The target is a DUF5655 domain-containing protein.

Target sequence: MPHIETTDLSFIADRVQPQTWTLFQVLRTRMRQMKGVTMKVQYEKHTREPIPAFFYGSRQLFHVHARGEEISATLHADQKARTKIVEDQSIDWRTRDQVKKRTWAAFTLRSSKDLVPFMELVRAKYDMINQEASGKQEEQRPVAF

Starting minibinder sequence: SEIQRDHRLAVRLVELLKDYASSADAFKRYFRDFIEENRERFSPRMLRFLEDFHEGIAGVEDVAEAEERFPMELLEFFS

Predicted starting complex, target first:
């Protein structure tokens, strides 16, 4: 599936309310400011729904479904990411609890306030991937608190 | 509808700025030109919002700041 950021986003505009579209633009703008992050749009096989997905290199950070009055965001976390997230006291405990039991977290975003806990999780995953790339030998040491 | 016309114009403006506004000065120029080209198509409420926003970024020197502020204020407008 080819990804064309600008063209596919106009299809999103037709599927959502104006405030939902502008919330997606706020999210998109914040993600554009993170170095190395790209966005790809995939299409749902049967419905042809555009599914924006945000990547850091080859690693997917999360994907979204923008429908009507809300954005549904899904972030998958492997075992290493889950461990880091669960131990990160700067992340809201409710957010941490979602990834404790599952390999994914899901958020319903309806306002800019909803972005706060979601972006904490995104930043945590981003930082973990970044640390894996730059500090492999340093991560062999036992964790000290 | 008036809301739908404002929305469609706002979508075009956001994508135009994203595609072509590589600096704060370019952002301000494209923003102003878009307002002037489409002045009669916007609702009075949307036109006032856009003019206020444009005046409010006159001192902005980093395009990233303008790019971050516009969707946030636009979200408030449609909310």
């Amino acid at each position: 599936m080819p990804h064309i950021e600008t063209t596919d986003l106009s299809f999103i505009a037709d599927r959502v309310q104006p405030q939902t579209w502008t919330l997606f633009q706020v999210l998109r703008t914040r993600m554009r400011q993170m170095k190395g992050v790209t966005m790809k749009v995939q299409y749902e096989k049967h419905t042809r729904e555009p599914i924006p997905a945000f990547f850091y290199g080859s690693r997917q950070l999360f994907h979204v479904h923008a429908r009507g009055e809300e954005i549904s965001a899904t972030l998958h976390a492997d075992q290493k990411a889950r461990t880091k997230i669960v131990e990160d006291q700067s992340i809201d405990w409710r957010t941490r609890d979602q990834v404790k039991k599952r390999t994914w977290a899901a958020f319903t975003l309806r306002s800019s306030k909803d972005l706060v806990p979601f972006m904490e999780l995104v930043r945590a995953k981003y930082d973990m991937i970044n640390q894996e790339a730059s500090g492999k030998q340093e991560e062999q040491r036992p964790v000290a608190f | 509808s008036e809301i739908q016309r404002d929305h469609r114009l706002a979508v075009r403006l956001v994508e135009l700025l994203k595609d072509y506004a590589s600096s704060a000065d370019a952002f301000k120029r494209y923003f102003r030109d878009f307002i002037e080209e489409n002045r009669e198509r916007f609702s009075p409420r949307m036109l006032r919002f856009l003019e206020d926003f444009h005046e409010g970024i006159a001192g902005v020197e980093d395009v990233a700041e303008a790019e971050e502020r516009f969707p946030m204020e636009l979200l408030e407008f449609f909310s």

Every structure and outcome here is a computed prediction, untested by experiment.

Does changing the binder's glutamate 68 to aspartate, where it grazes the target's Thr29 and Gln33, leave binding unchanged? No, predicted binding goes down. Asp68 forms a salt bridge with target Arg30, so the contacts do not explain the decline. We keep the starting design.

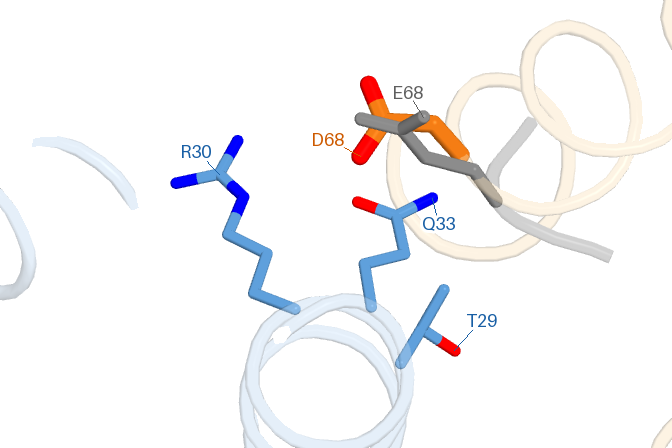
Binder glutamate 68 (gray) to aspartate (orange), with target Thr29, Arg30 and Gln33 in blue. In every panel, a dashed line is a polar contact in that particular model; a bond that most other predictions lack is treated as absent in the text.

Binder Lys18 rests against the target's Arg28 and Arg32 despite their shared positive charge, and Ser79 brushes target Gln19. Do lysine 18 to arginine and serine 79 to glutamine enhance affinity over the best design so far? No, predicted affinity is greatly diminished. The binder cannot be placed reliably, and we cannot tell which edit is responsible.

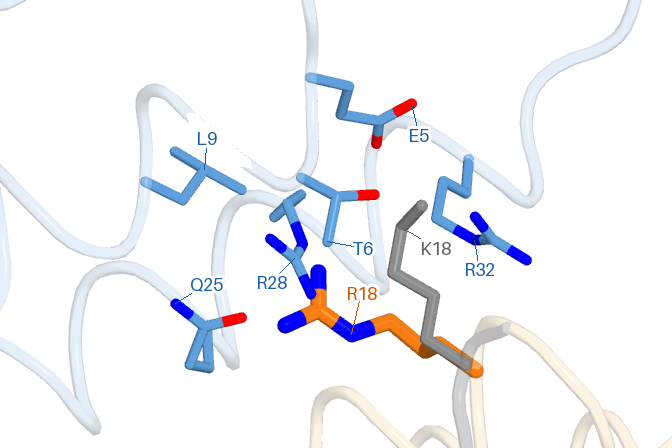
Lysine 18 to arginine, overlaid on the earlier pose, with target residues including Gln25, Arg28 and Arg32.

Now take histidine 7 to methionine, against target Pro18 and Trp21, with lysine 18 to aspartate, beside those two arginines: good idea or bad idea for binding? Bad idea; predicted binding drops steeply. An acid near arginines sounds attractive, yet no dependable complex emerges, and either edit could be the cause.

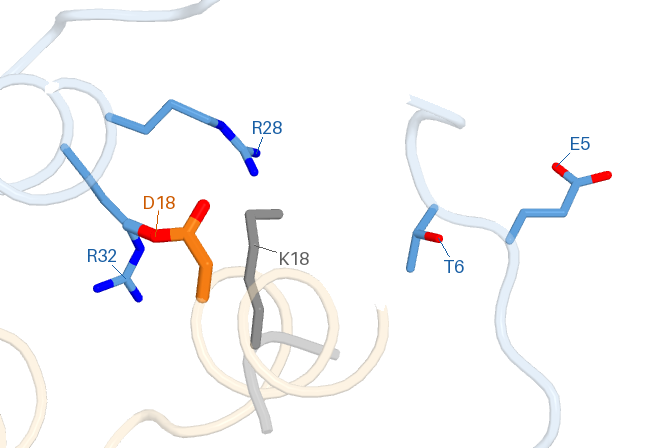
Lysine 18 to aspartate, with target Glu5, Thr6, Arg28 and Arg32.

Does lysine 18 to alanine alone, removing the positive charge next to target Arg28 and Arg32, leave binding unchanged? No, predicted binding goes far down, and the binder's position becomes uncertain. Perhaps lysine's particular fit against the arginines is worth more than the repulsion costs.

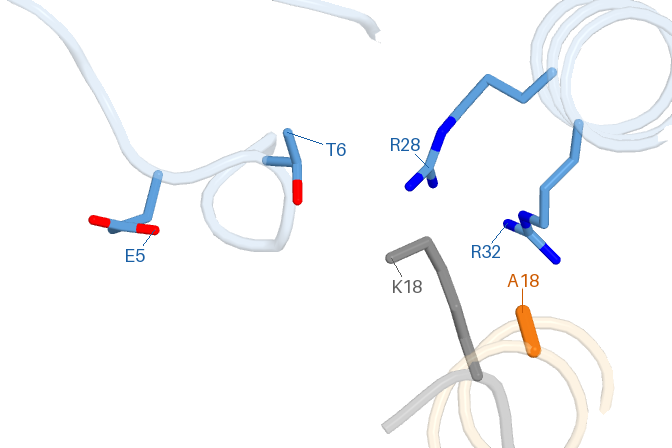
Lysine 18 to alanine, with target Glu5, Thr6, Arg28 and Arg32.

Binder Glu68 only skims target Thr29 and Gln33. Does glutamate 68 to phenylalanine enhance affinity over the best design so far? No, modelled affinity is diminished. The ring makes only glancing contact with target Thr29, Arg30 and Gln33, suggesting that this polar patch offers it little burial.

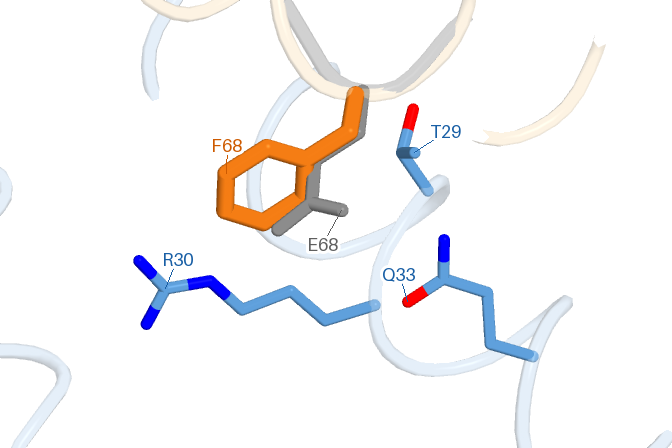
Glutamate 68 to phenylalanine, with target Thr29, Arg30 and Gln33.

What about glutamate 68 to glutamine, at that same light contact, with leucine 74 to asparagine, where the leucine lies against target Thr22: good idea or bad? Bad idea; expected binding drops sharply, with no clear placement on the target. Losing a hydrophobic contact may matter, but the two edits are not separated.

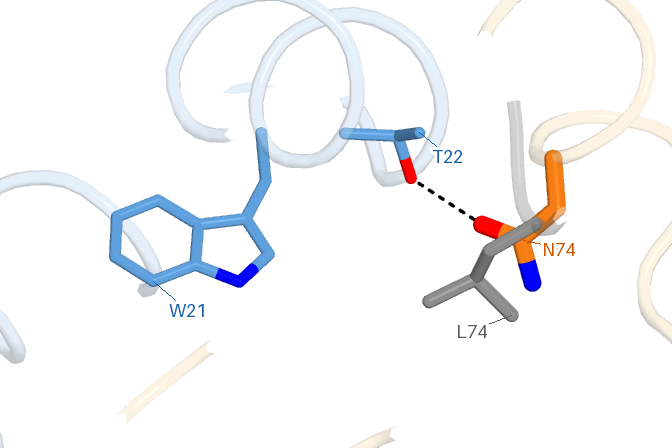
Leucine 74 to asparagine, with target Trp21 and Thr22.

Binder His7 leans on the target's Pro18 and Trp21. Does histidine 7 to isoleucine leave binding unchanged? No, predicted binding falls a long way. There is no trustworthy complex to inspect, but a branched side chain may fit poorly where a flat ring meets proline and tryptophan.

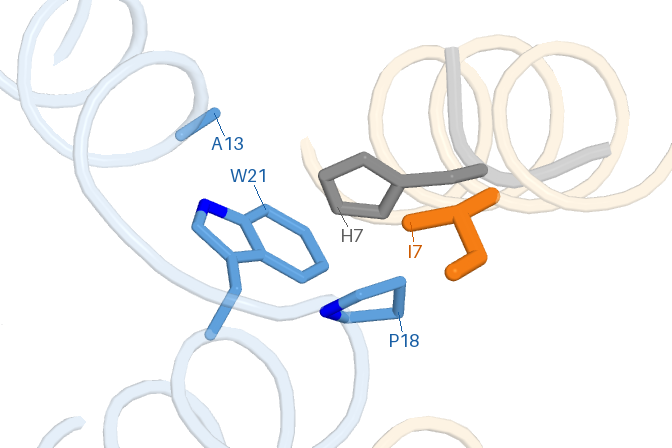
Histidine 7 to isoleucine, overlaid on the earlier pose, with target Ala13, Pro18 and Trp21.

Does histidine 7 to glutamate, facing the same target Pro18 and Trp21, enhance affinity over the best design so far? No, computed affinity is much diminished, and the binding arrangement is unresolved. Like methionine and isoleucine, glutamate lacks a ring, and its charge probably suits this nonpolar patch badly.

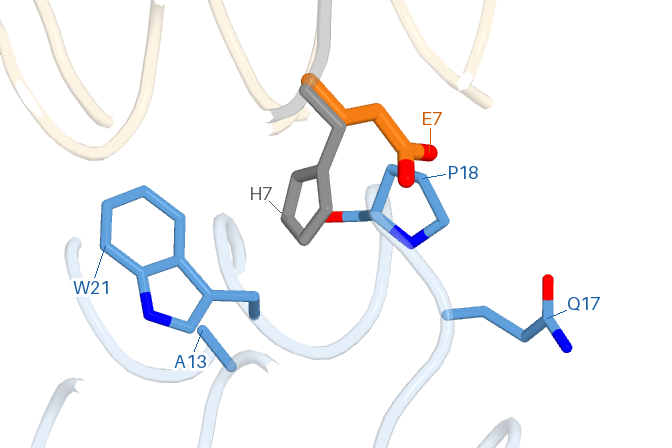
Histidine 7 to glutamate, overlaid on the earlier pose, with target Ala13, Gln17, Pro18 and Trp21.

Pro71, in the binder's fourth helix, sits against target Gln25 and Val26. So, proline 71 to leucine: good idea or bad idea for binding? Good idea, predicted affinity rises greatly, and we carry this edit forward. Leu71 touches the same two residues, while binder Glu67 gains a hydrogen bond to target Thr29 and binder Glu68 a salt bridge with target Arg30. Binder Phe78 loses contact with target Thr22. Proline cannot donate a helical backbone hydrogen bond, so leucine may let the helix sit better while offering more hydrophobic surface.

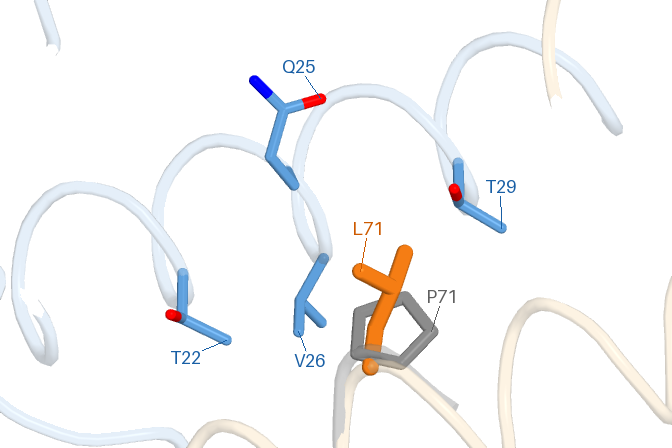
Proline 71 to leucine, with target Thr22, Gln25, Val26 and Thr29.

Binder Leu16 and Asp19 make no lasting contact with the target. Do leucine 16 to glutamine and aspartate 19 to arginine leave binding unchanged? Yes, predicted binding is about the same. Neither new residue engages the target, which probably explains the indifference, and neither is kept.

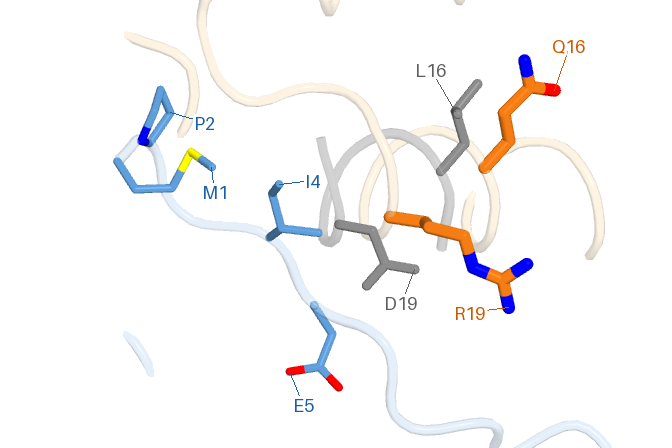
Leucine 16 to glutamine and aspartate 19 to arginine, with target Met1, Pro2, Ile4 and Glu5.

Binder Lys18 now lies against target Arg28, near Arg32, and hydrogen bonds to Thr29, while binder Leu75 nestles among target Gln19, Thr22, Leu23 and Ser112. Do lysine 18 to tyrosine and leucine 75 to alanine enhance affinity over the best design so far? No, predicted affinity is diminished. Tyr18 contacts both arginines and makes a backbone hydrogen bond with target Arg32, but Ala75 reaches only target Thr22, and binder Glu67 loses its hydrogen bond. Thinner packing at position 75 is a plausible cause, though the tyrosine may contribute.

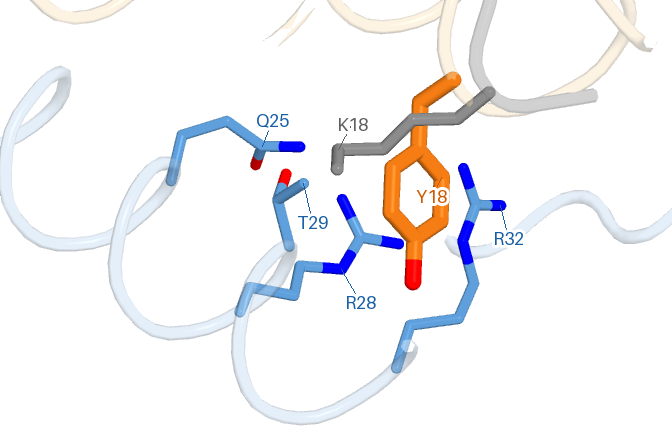
Lysine 18 to tyrosine, with target Gln25, Arg28, Thr29 and Arg32.

Binder Glu15 forms a salt bridge with target Arg28. Glutamate 15 to serine, then: good idea or bad? Neither, really. Predicted binding holds steady, and we keep Glu15. Serine has no consistent target contact, while binder Lys18 gains one with target Gln25. The bridge may be worth little, as is common for charge pairs exposed to water.

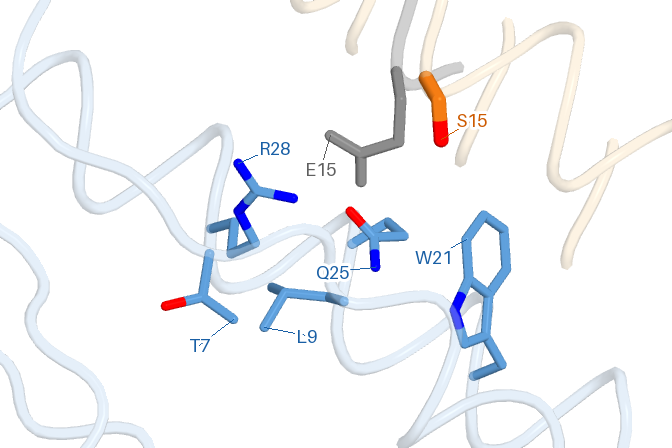
Glutamate 15 to serine, with target residues including Trp21, Gln25 and Arg28.

Suppose we pair glutamate 15 to threonine, at that same bridge, with tyrosine 30 to serine, at a second-helix position without regular target contact. Does that leave binding unchanged? Yes, essentially unchanged in the prediction, and neither edit is kept. Neither new residue holds a contact, though binder Val11 picks up target Ser10. Again the bridge looks dispensable.

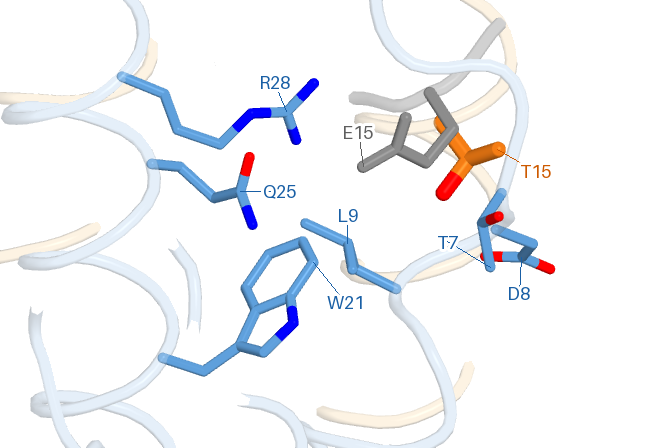
Glutamate 15 to threonine, with target residues including Trp21, Gln25 and Arg28.

Binder Ile3 just reaches target Pro18, while binder Glu67 touches and hydrogen bonds to target Thr29 and forms a salt bridge with Arg32. Do isoleucine 3 to leucine and glutamate 67 to isoleucine enhance affinity over the best design so far? No, expected affinity is diminished. Leu3 settles against Pro18, but Ile67 merely grazes Thr29. Binder Lys18 gains a hydrogen bond to target Gln25 and is no longer close to Arg32. The lost polar bonds at position 67 may outweigh these gains, although neither edit is tested alone.

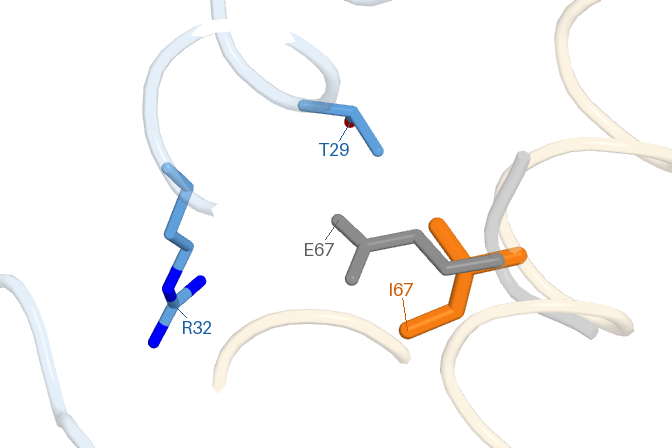
Glutamate 67 to isoleucine, with target Thr29 and Arg32.

Binder His7 still meets target Pro18 and Trp21, and binder Glu68 pairs with target Arg30 and hydrogen bonds to Gln33. Histidine 7 to phenylalanine with glutamate 68 to aspartate: good idea or bad idea for binding? Good idea, predicted affinity rises, and both edits are carried forward. Phe7 keeps both contacts and adds target Ala13, Asp68 keeps the salt bridge but loses the hydrogen bond, and binder Lys18 gains contact with target Gln25. A larger, more hydrophobic ring plausibly suits the patch around Trp21. Still, we cannot credit it alone, since aspartate's earlier setback comes from a binder that still has Pro71.

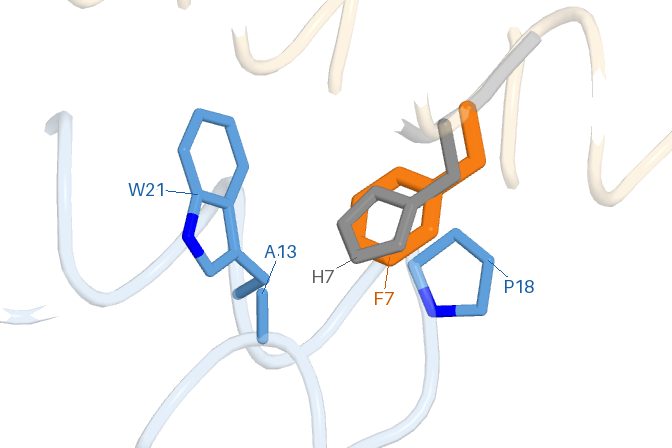
Histidine 7 to phenylalanine, with target Ala13, Pro18 and Trp21.

Binder Glu67 touches and hydrogen bonds to target Thr29, and binder Leu75 fits against target Gln19, Thr22 and Leu23. Do glutamate 67 to leucine and leucine 75 to aspartate leave binding unchanged? No, modelled binding goes down steeply, leaving no credible pose. Removing a hydrogen bond partner and putting a charge into a packed site could each do harm.

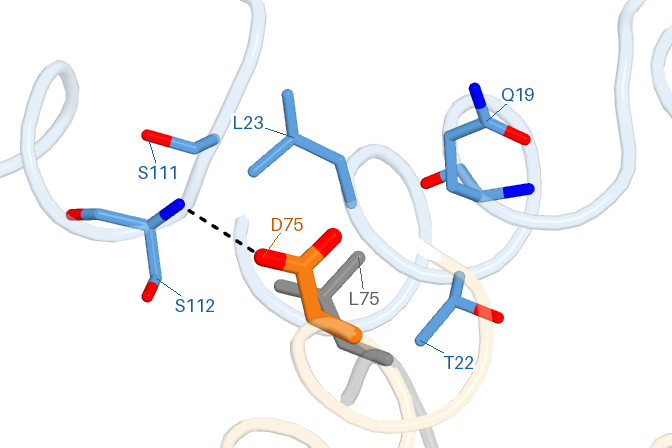
Leucine 75 to aspartate, with target Gln19, Thr22, Leu23, Ser111 and Ser112.

Binder Asp68 pairs with target Arg30, and binder Leu74 rests on target Thr22. Do aspartate 68 to proline and leucine 74 to serine enhance affinity over the best design so far? No, predicted affinity is greatly diminished, and where the binder sits is unclear. Proline cannot make the salt bridge and may distort the helix, while serine offers little packing, so either could be responsible.

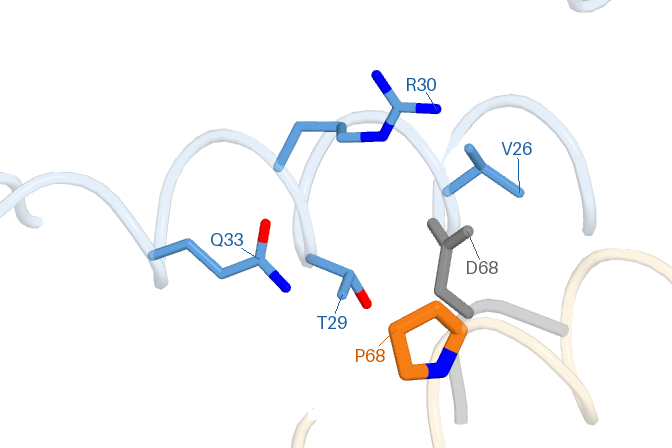
Aspartate 68 to proline, with target Val26, Thr29, Arg30 and Gln33.

The best design overall combines proline 71 to leucine, histidine 7 to phenylalanine and glutamate 68 to aspartate. It is predicted to bind far better than the start, with a confidently modelled interface.

Final sequence: SEIQRDFRLAVRLVELLKDYASSADAFKRYFRDFIEENRERFSPRMLRFLEDFHEGIAGVEDVAEAEDRFLMELLEFFS

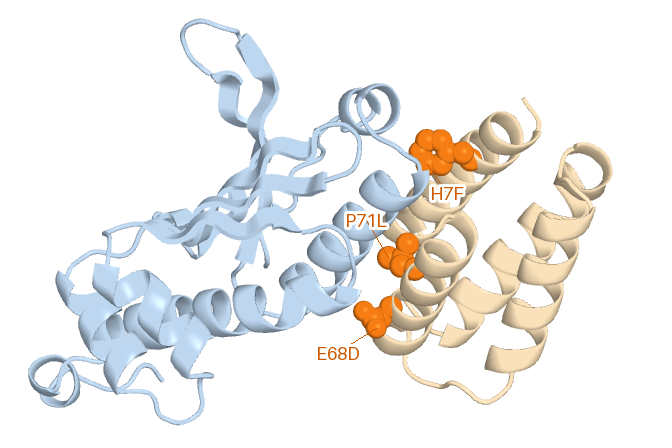
The final complex, with the target pale blue, the binder pale orange and side chains that differ from the start as orange spheres.

So what does this target want from a binder? The predictions favor two helices laid against its helical surface. On the binder's first helix, they favor a flat ring at position 7, with phenylalanine covering target Ala13, Pro18 and Trp21, and they favor lysine at 18 despite the neighboring arginines. Binder Val11 and Val14 also meet Trp21, and binder Arg8 pairs with target Asp14, though no edit tests these three. The salt bridge from position 15 appears optional.

On the fourth helix, the clearest predicted gain is leucine at 71, against target Gln25 and Val26. Binder Met72, Leu74, Leu75 and Phe78 extend that hydrophobic face, while glutamate at 67 and an acid at 68 meet target Thr29 and Arg30. The evidence for positions 67, 74 and 75 comes only from paired edits, and 72 and 78 are untested. Within those limits, the predictions favor avoiding proline at 68 or 71, small or polar residues at 74 and 75, hydrophobic replacements at 67 and 68, and loss of the ring at 7 or the lysine at 18.